# Side-chain changes in a minibinder against the acetolactate synthase 2 small subunit

The target was the small subunit of bacterial acetolactate synthase 2: MNNYKLIIMTDDRQVVLERILQVTRYRGFLINGINAQVNTGNQIATIELYVSSERPIELLIDQINKLIDIKGVKVDNKAENNSAQQHSA

The starting design was a 70-residue minibinder: SPPENTLTLNLQRIGGKPYVEVKMKKQSKEAKIKFLKSTIRVVKKFFGEEGIEEPIKALEEMLKEVEEEN

Here is the predicted structure of the unmutated complex.
Amino acid sequence: MNNYKLIIMTDDRQVVLERILQVTRYRGFLINGINAQVNTGNQIATIELYVSSERPIELLIDQINKLIDIKGVKVDNKAENNSAQQHSA
Amino acid sequence: SPPENTLTLNLQRIGGKPYVEVKMKKQSKEAKIKFLKSTIRVVKKFFGEEGIEEPIKALEEMLKEVEEEN
């Protein structure tokens, strides 16, 4: 029902990406897409995860933050750019 | 904007079809091989094993080409 974009910073470990996908599905979020960029100079990965759900996105954020190697998670989809304020104007 | 030392993976469905994009600009042979092998596993997990024969074959061909680099 609602679409979200999560920005997740992790150490460069491919198993983390697989775990992120598993947790996301287990918690009932539909995964629409993923973009992963790995900086081989500092071994940091930035993952953009596109999901849909009727559940609060905070539930997914909390679960992802519990995974080992997660450095940070934030929401960057619709709540910021589209911030429904476009039509309260 | 990705810097030169970046490995990039983009997975989504476009029109219901699996879409897989990989970029490995200016990476070592070892880094490319590791990334491609991991990408094959992630593609299977992201899409499931149905309907991914073409992207998997393309990734395996890329891996073979990288293994043959001088």

Every structure and binding outcome described here was computed, and none was measured.

The site comprised a strand edge and a neighbouring helix. In the starting model, the binder's first strand paired with that edge, its Asn5, Leu7, Leu9 and Leu11 making backbone hydrogen bonds to target Thr40, Val38, Ala36 and Ile34, respectively. The binder's first helix lay against target Gln14, Leu17, Glu18, Leu21 and Arg25. From it, Val42 rested on target Leu17, while Phe46 settled among target Leu21, Ile31, Gly33 and Ile34.

In each round a script made one change to the best design so far, the parent sequence.

## Round 1: Q27V

Q27V yielded a binder predicted to grip the target more firmly than the starting design did. Gln27, in a binder loop, had hydrogen-bonded to target Thr40, whereas valine only grazed it. That bond was apparently dispensable, although the contacts did not explain why losing it should help. Val27 was carried forward in the new parent sequence.

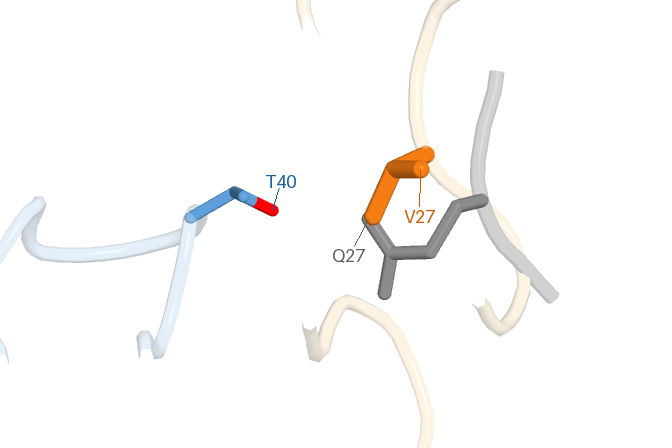
Q27V beside target Thr40, with the old side chain in gray, the new one in orange and the target residue in blue. Each close-up shows one of several predicted models, with close polar atoms joined by dashes; only those that persist from model to model count as bonds in the text.

## Round 2: N5Y

Under N5Y, predicted binding was far worse. Asn5, on the binder's first strand, had been tied to target Thr40 by backbone hydrogen bonds. Tyr5 lost these and lay against target Gln37 in an altered pose. The bulky ring may have been incompatible with the original strand pairing, and the change was dropped.

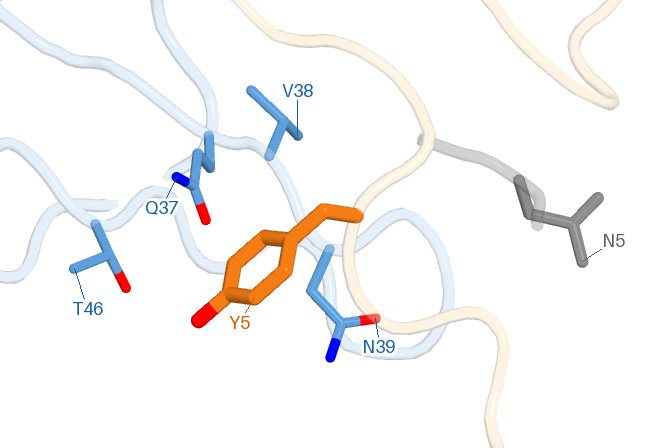
N5Y with target Gln37, Val38, Asn39 and Thr46, the old binder superimposed on the new pose.

## Round 3: T6K

The modelled interaction of the T6K variant lost strength against the parent sequence. Thr6, next along the binder strand, had only brushed target Gln37 and Val38, while lysine hydrogen-bonded to Gln37. Beta-branched threonine suits a strand, and a bond from a flexible lysine may not have repaid its loss. Thr6 stayed.

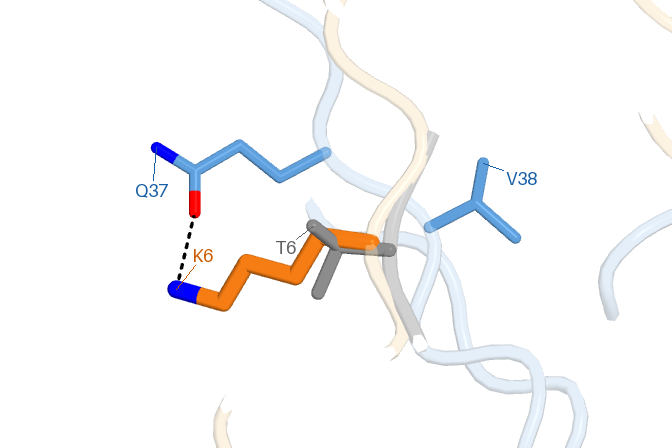
T6K with target Gln37 and Val38.

## Round 4: R41K

Relative to the parent sequence, R41K was predicted to bind about the same. Arg41, on the binder's first helix, had leaned on target Glu18 and formed a salt bridge with it. Lysine kept the charge but made only glancing contact with target Gln14 and Glu18, suggesting that the direct bridge contributed little. The change was not kept.

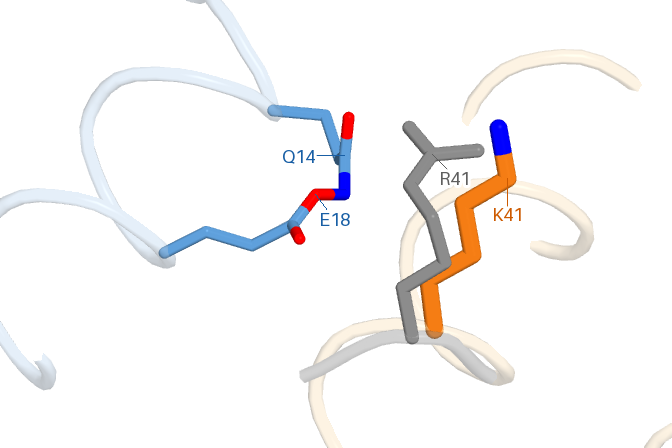
R41K with target Gln14 and Glu18.

## Round 5: K34S

K34S likely left complex formation unaffected, according to the prediction. Lys34, earlier in the same binder helix, had scarcely reached target Gln14, and serine made a hydrogen bond to it. Such bonds compete with water, which could explain the lack of a net gain. The parent sequence retained lysine.

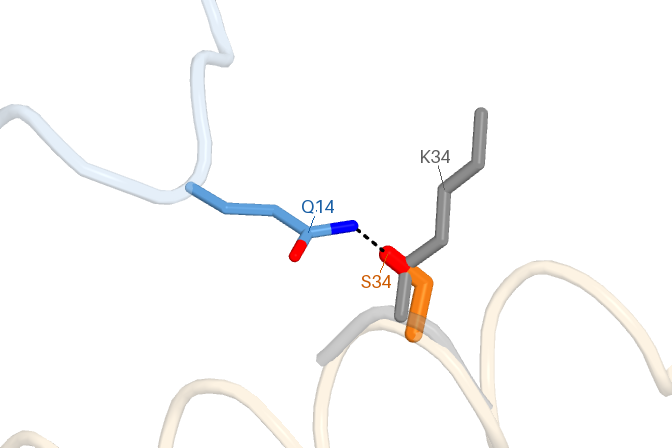
K34S with target Gln14.

## Round 6: L7W

For L7W, computed affinity declined from that of the parent sequence. Both residues kept the binder strand's backbone bond to target Val38, but leucine had rested on target Thr40, whereas tryptophan lay on Val38. Binder Thr8 also gained contact with target Gln37. The indole perhaps fitted the paired strands less comfortably despite this new packing, and Leu7 remained.

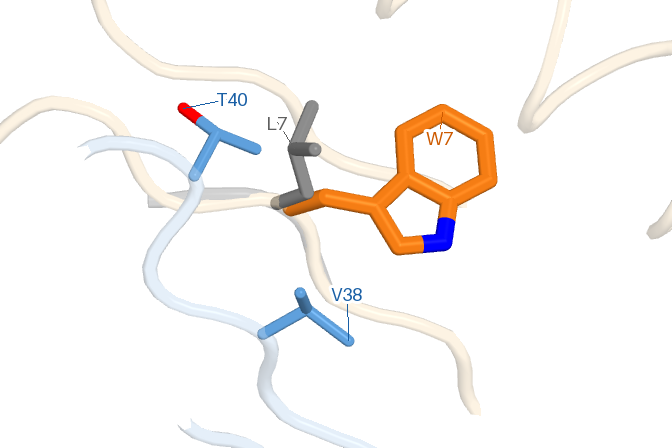
L7W with target Val38 and Thr40.

## Round 7: L11S

L11S gave a binder expected to hold the target less firmly than the parent sequence. Serine preserved the strand's backbone bond to target Ile34, but the surrounding contacts shifted. Binder Arg13 gained a backbone bond to target Asn32, and target Glu18 acquired a salt bridge from binder Lys45 and contact with binder Phe46.

Meanwhile, Lys45 left target Leu21, and Phe46 came away from target Gly33 and Ile34. Leu11 probably helped organize a hydrophobic cluster around Phe46 that the new contacts could not replace. The change was discarded.

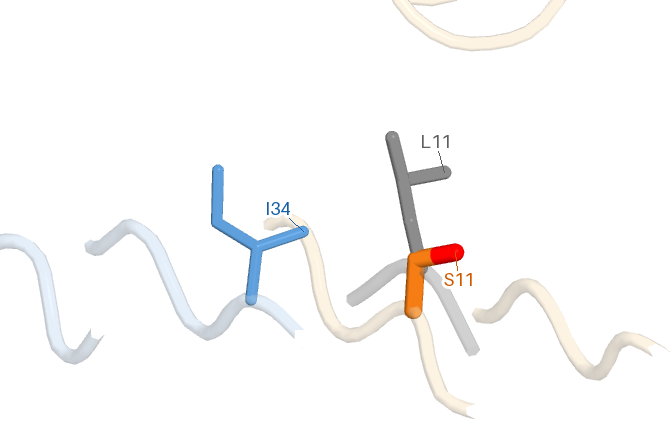
L11S with target Ile34.

## Round 8: L11E

Under L11E, modelled binding was far worse than with the parent sequence. Leu11 had paired with target Ile34, but the glutamate variant could not be placed reliably on the target, so its contacts were unknown. A charge beside a hydrophobic patch would plausibly cost more than a small, neutral serine, consistent with both results at this position. Leucine was retained.

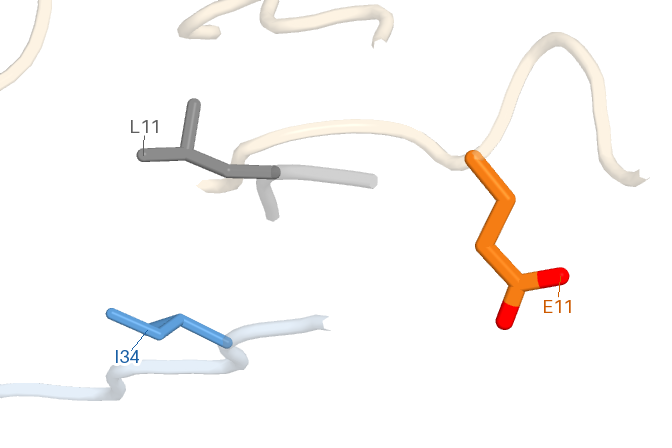
L11E with target Ile34, the variant superimposed on the earlier design's pose.

## Round 9: F35M

The predicted interaction of the F35M variant lost a great deal of strength against the parent sequence. Neither residue at this position in the binder's first helix touched the target consistently, so direct contacts offered no explanation. The ring may have supported the binder's own core in a way that flexible methionine could not. Phe35 stayed.

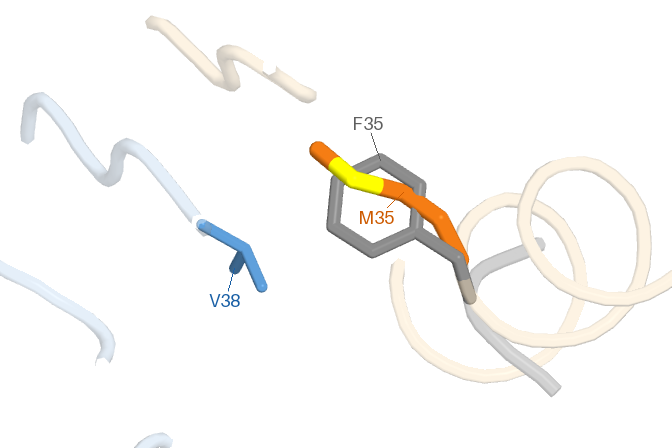
F35M with target Val38.

## Round 10: F35L

Relative to the parent sequence, F35L was predicted to bind far worse. Leucine likewise made no lasting target contact, but farther along the helix, binder Lys45 lost its packing against target Leu21. Since both replacements were hydrophobic, the size and flat shape of phenylalanine seemed to matter, perhaps in positioning the helix relative to the strand. This change was also set aside.

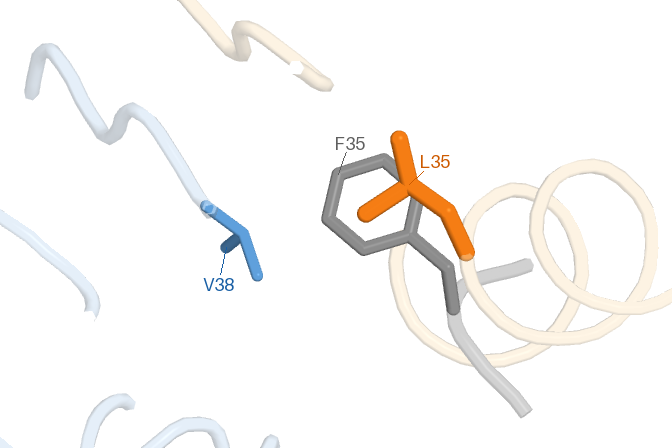
F35L with target Val38.

## Round 11: K45A

K45A likely made little difference to complex formation in the model. Lys45, on the binder helix, had stretched across target Glu18 and Leu21. Alanine gave up that packing but kept the hydrogen bond from its backbone to target Arg25. The lysine side chain thus appeared dispensable, which argued against its lost Leu21 contact explaining the L11S and F35L results. The parent sequence was unchanged.

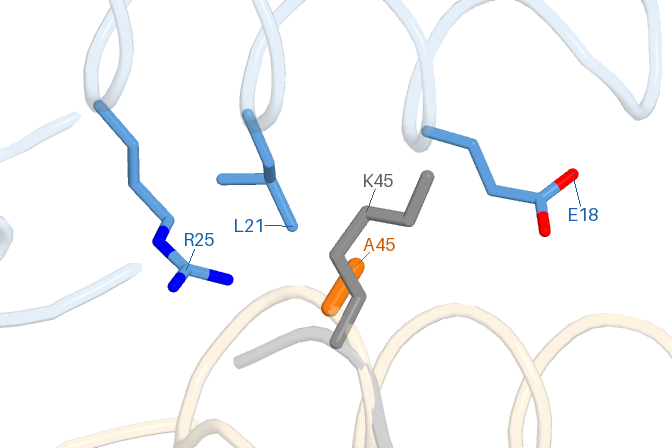
K45A with target Glu18, Leu21 and Arg25.

## Round 12: L9I

With L9I, predicted affinity fell below that of the parent sequence. Isoleucine kept the binder strand's backbone bond to target Ala36 and added packing against that residue, so the contacts did not account for the decline. Branching closer to the backbone may have fitted the neighbouring side chains less well. Leu9 was kept.

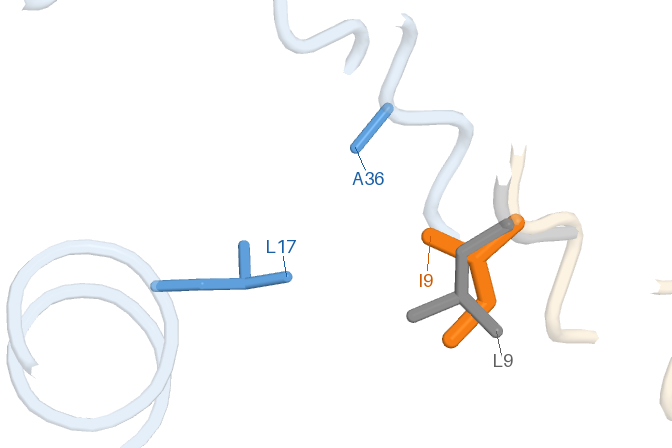
L9I with target Leu17 and Ala36.

## Round 13: S38R

S38R produced a binder predicted to grip the target more firmly than the parent sequence. Ser38, on the binder's first helix, had sat against target Gln14. Arginine instead formed a salt bridge with Asp12 in the same target loop. Its length and positive charge probably helped by engaging an acidic group beyond serine's reach. Arg38 joined Val27 in the parent sequence.

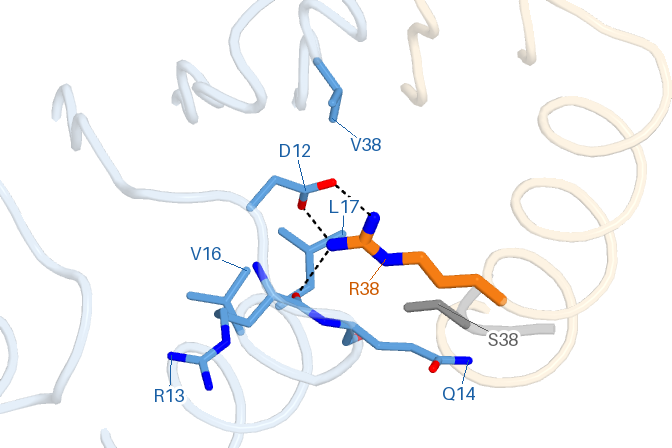
S38R with target Asp12, Arg13, Gln14, Val16, Leu17 and Val38.

## Round 14: I14V

Under I14V, computed binding was essentially unaffected. Neither residue at this position on the binder's first strand made persistent contact with the target. Valine is also hydrophobic and beta-branched, so it presumably served the strand equally well. The change was not carried forward.

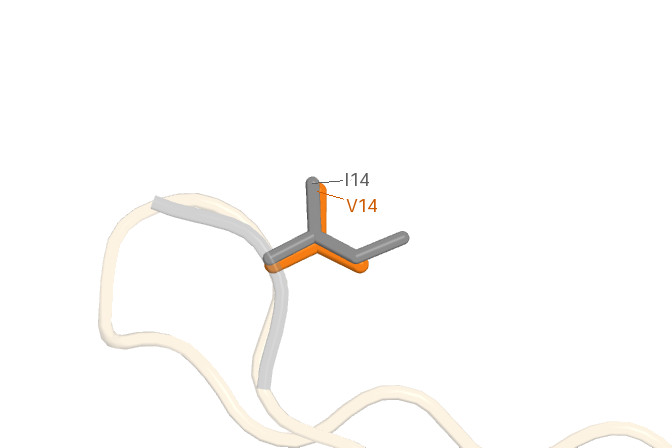
I14V, with no target residue near enough to be drawn.

## Round 15: N5G

The modelled interaction of the N5G variant kept roughly the strength of the parent sequence. Glycine preserved the backbone hydrogen bonds to target Thr40, and binder Thr6 gained packing against target Gln37. Taken with N5Y, this suggested that position 5 worked through its backbone, tolerating the loss of a side chain but not a large ring. Asn5 remained in place.

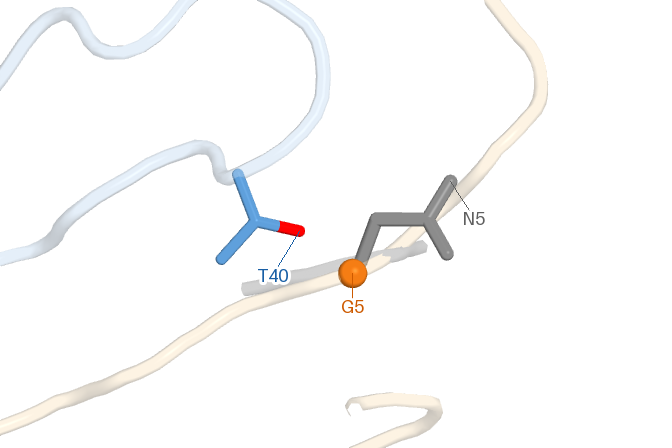
N5G with target Thr40.

## Round 16: K34R

Relative to the parent sequence, K34R was expected to bind about the same. In this background neither lysine nor arginine held a stable target contact from the helix, although binder Arg41 gained packing against target Glu18. As with serine, the side chain at position 34 seemed to matter little, and the change was not adopted.

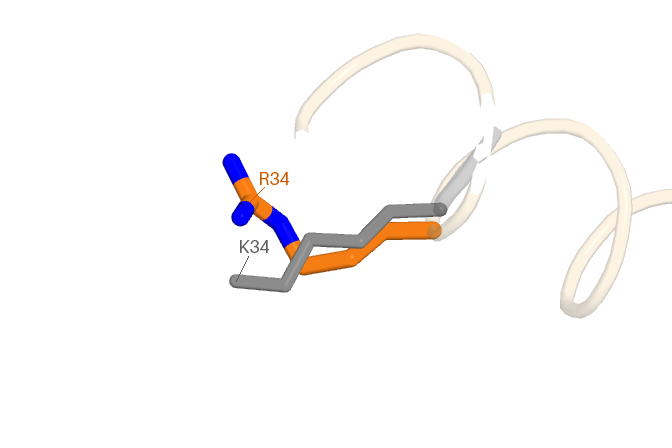
K34R, with no target residue near enough to be drawn.

## The final design: Q27V and S38R

The best design overall carried Q27V and S38R: SPPENTLTLNLQRIGGKPYVEVKMKKVSKEAKIKFLKRTIRVVKKFFGEEGIEEPIKALEEMLKEVEEEN

It was predicted to bind far better than the starting design. Its confidently modelled interface retained the original strand pairing and hydrophobic contacts and added the salt bridge to target Asp12.

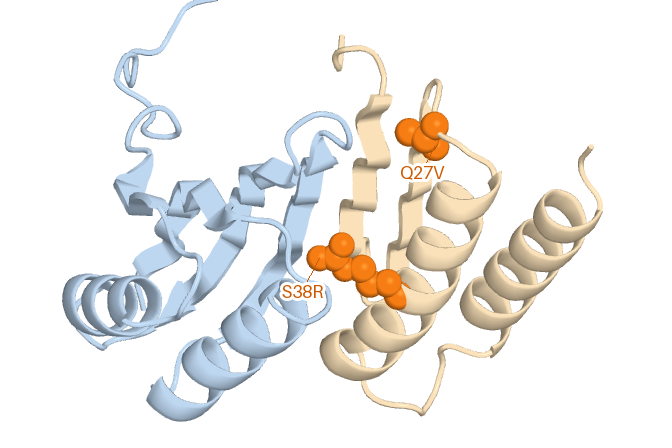
The whole final complex, with the target in pale blue, the binder in pale orange and the changed side chains, Val27 and Arg38, as orange spheres.

## What this target wants from a binder

The predictions favored a binder strand paired along the target's edge from Ile34 to Thr40, with leucines at binder positions 7, 9 and 11 and threonine at 6. Position 5 accepted asparagine or glycine, both of which preserved the backbone bonds. The models disfavored a large aromatic residue at 5 or 7, lysine at 6, isoleucine at 9, and serine or especially glutamate at 11.

On the binder helix, the favored design placed hydrophobic Val42 on target Leu17 and aromatic Phe46 among target Leu21, Ile31, Gly33 and Ile34, although neither position was varied. Arginine was preferred to serine at binder position 38, within reach of target Asp12, while binder positions 34, 41 and 45 tolerated the replacements tried.

Away from the main contacts, the predictions favored valine over glutamine at binder position 27 and strongly favored keeping Phe35, possibly for the sake of the binder's own fold. They gave no support to trading the well-fitting strand residues or the packing around Phe46 for extra polar contacts.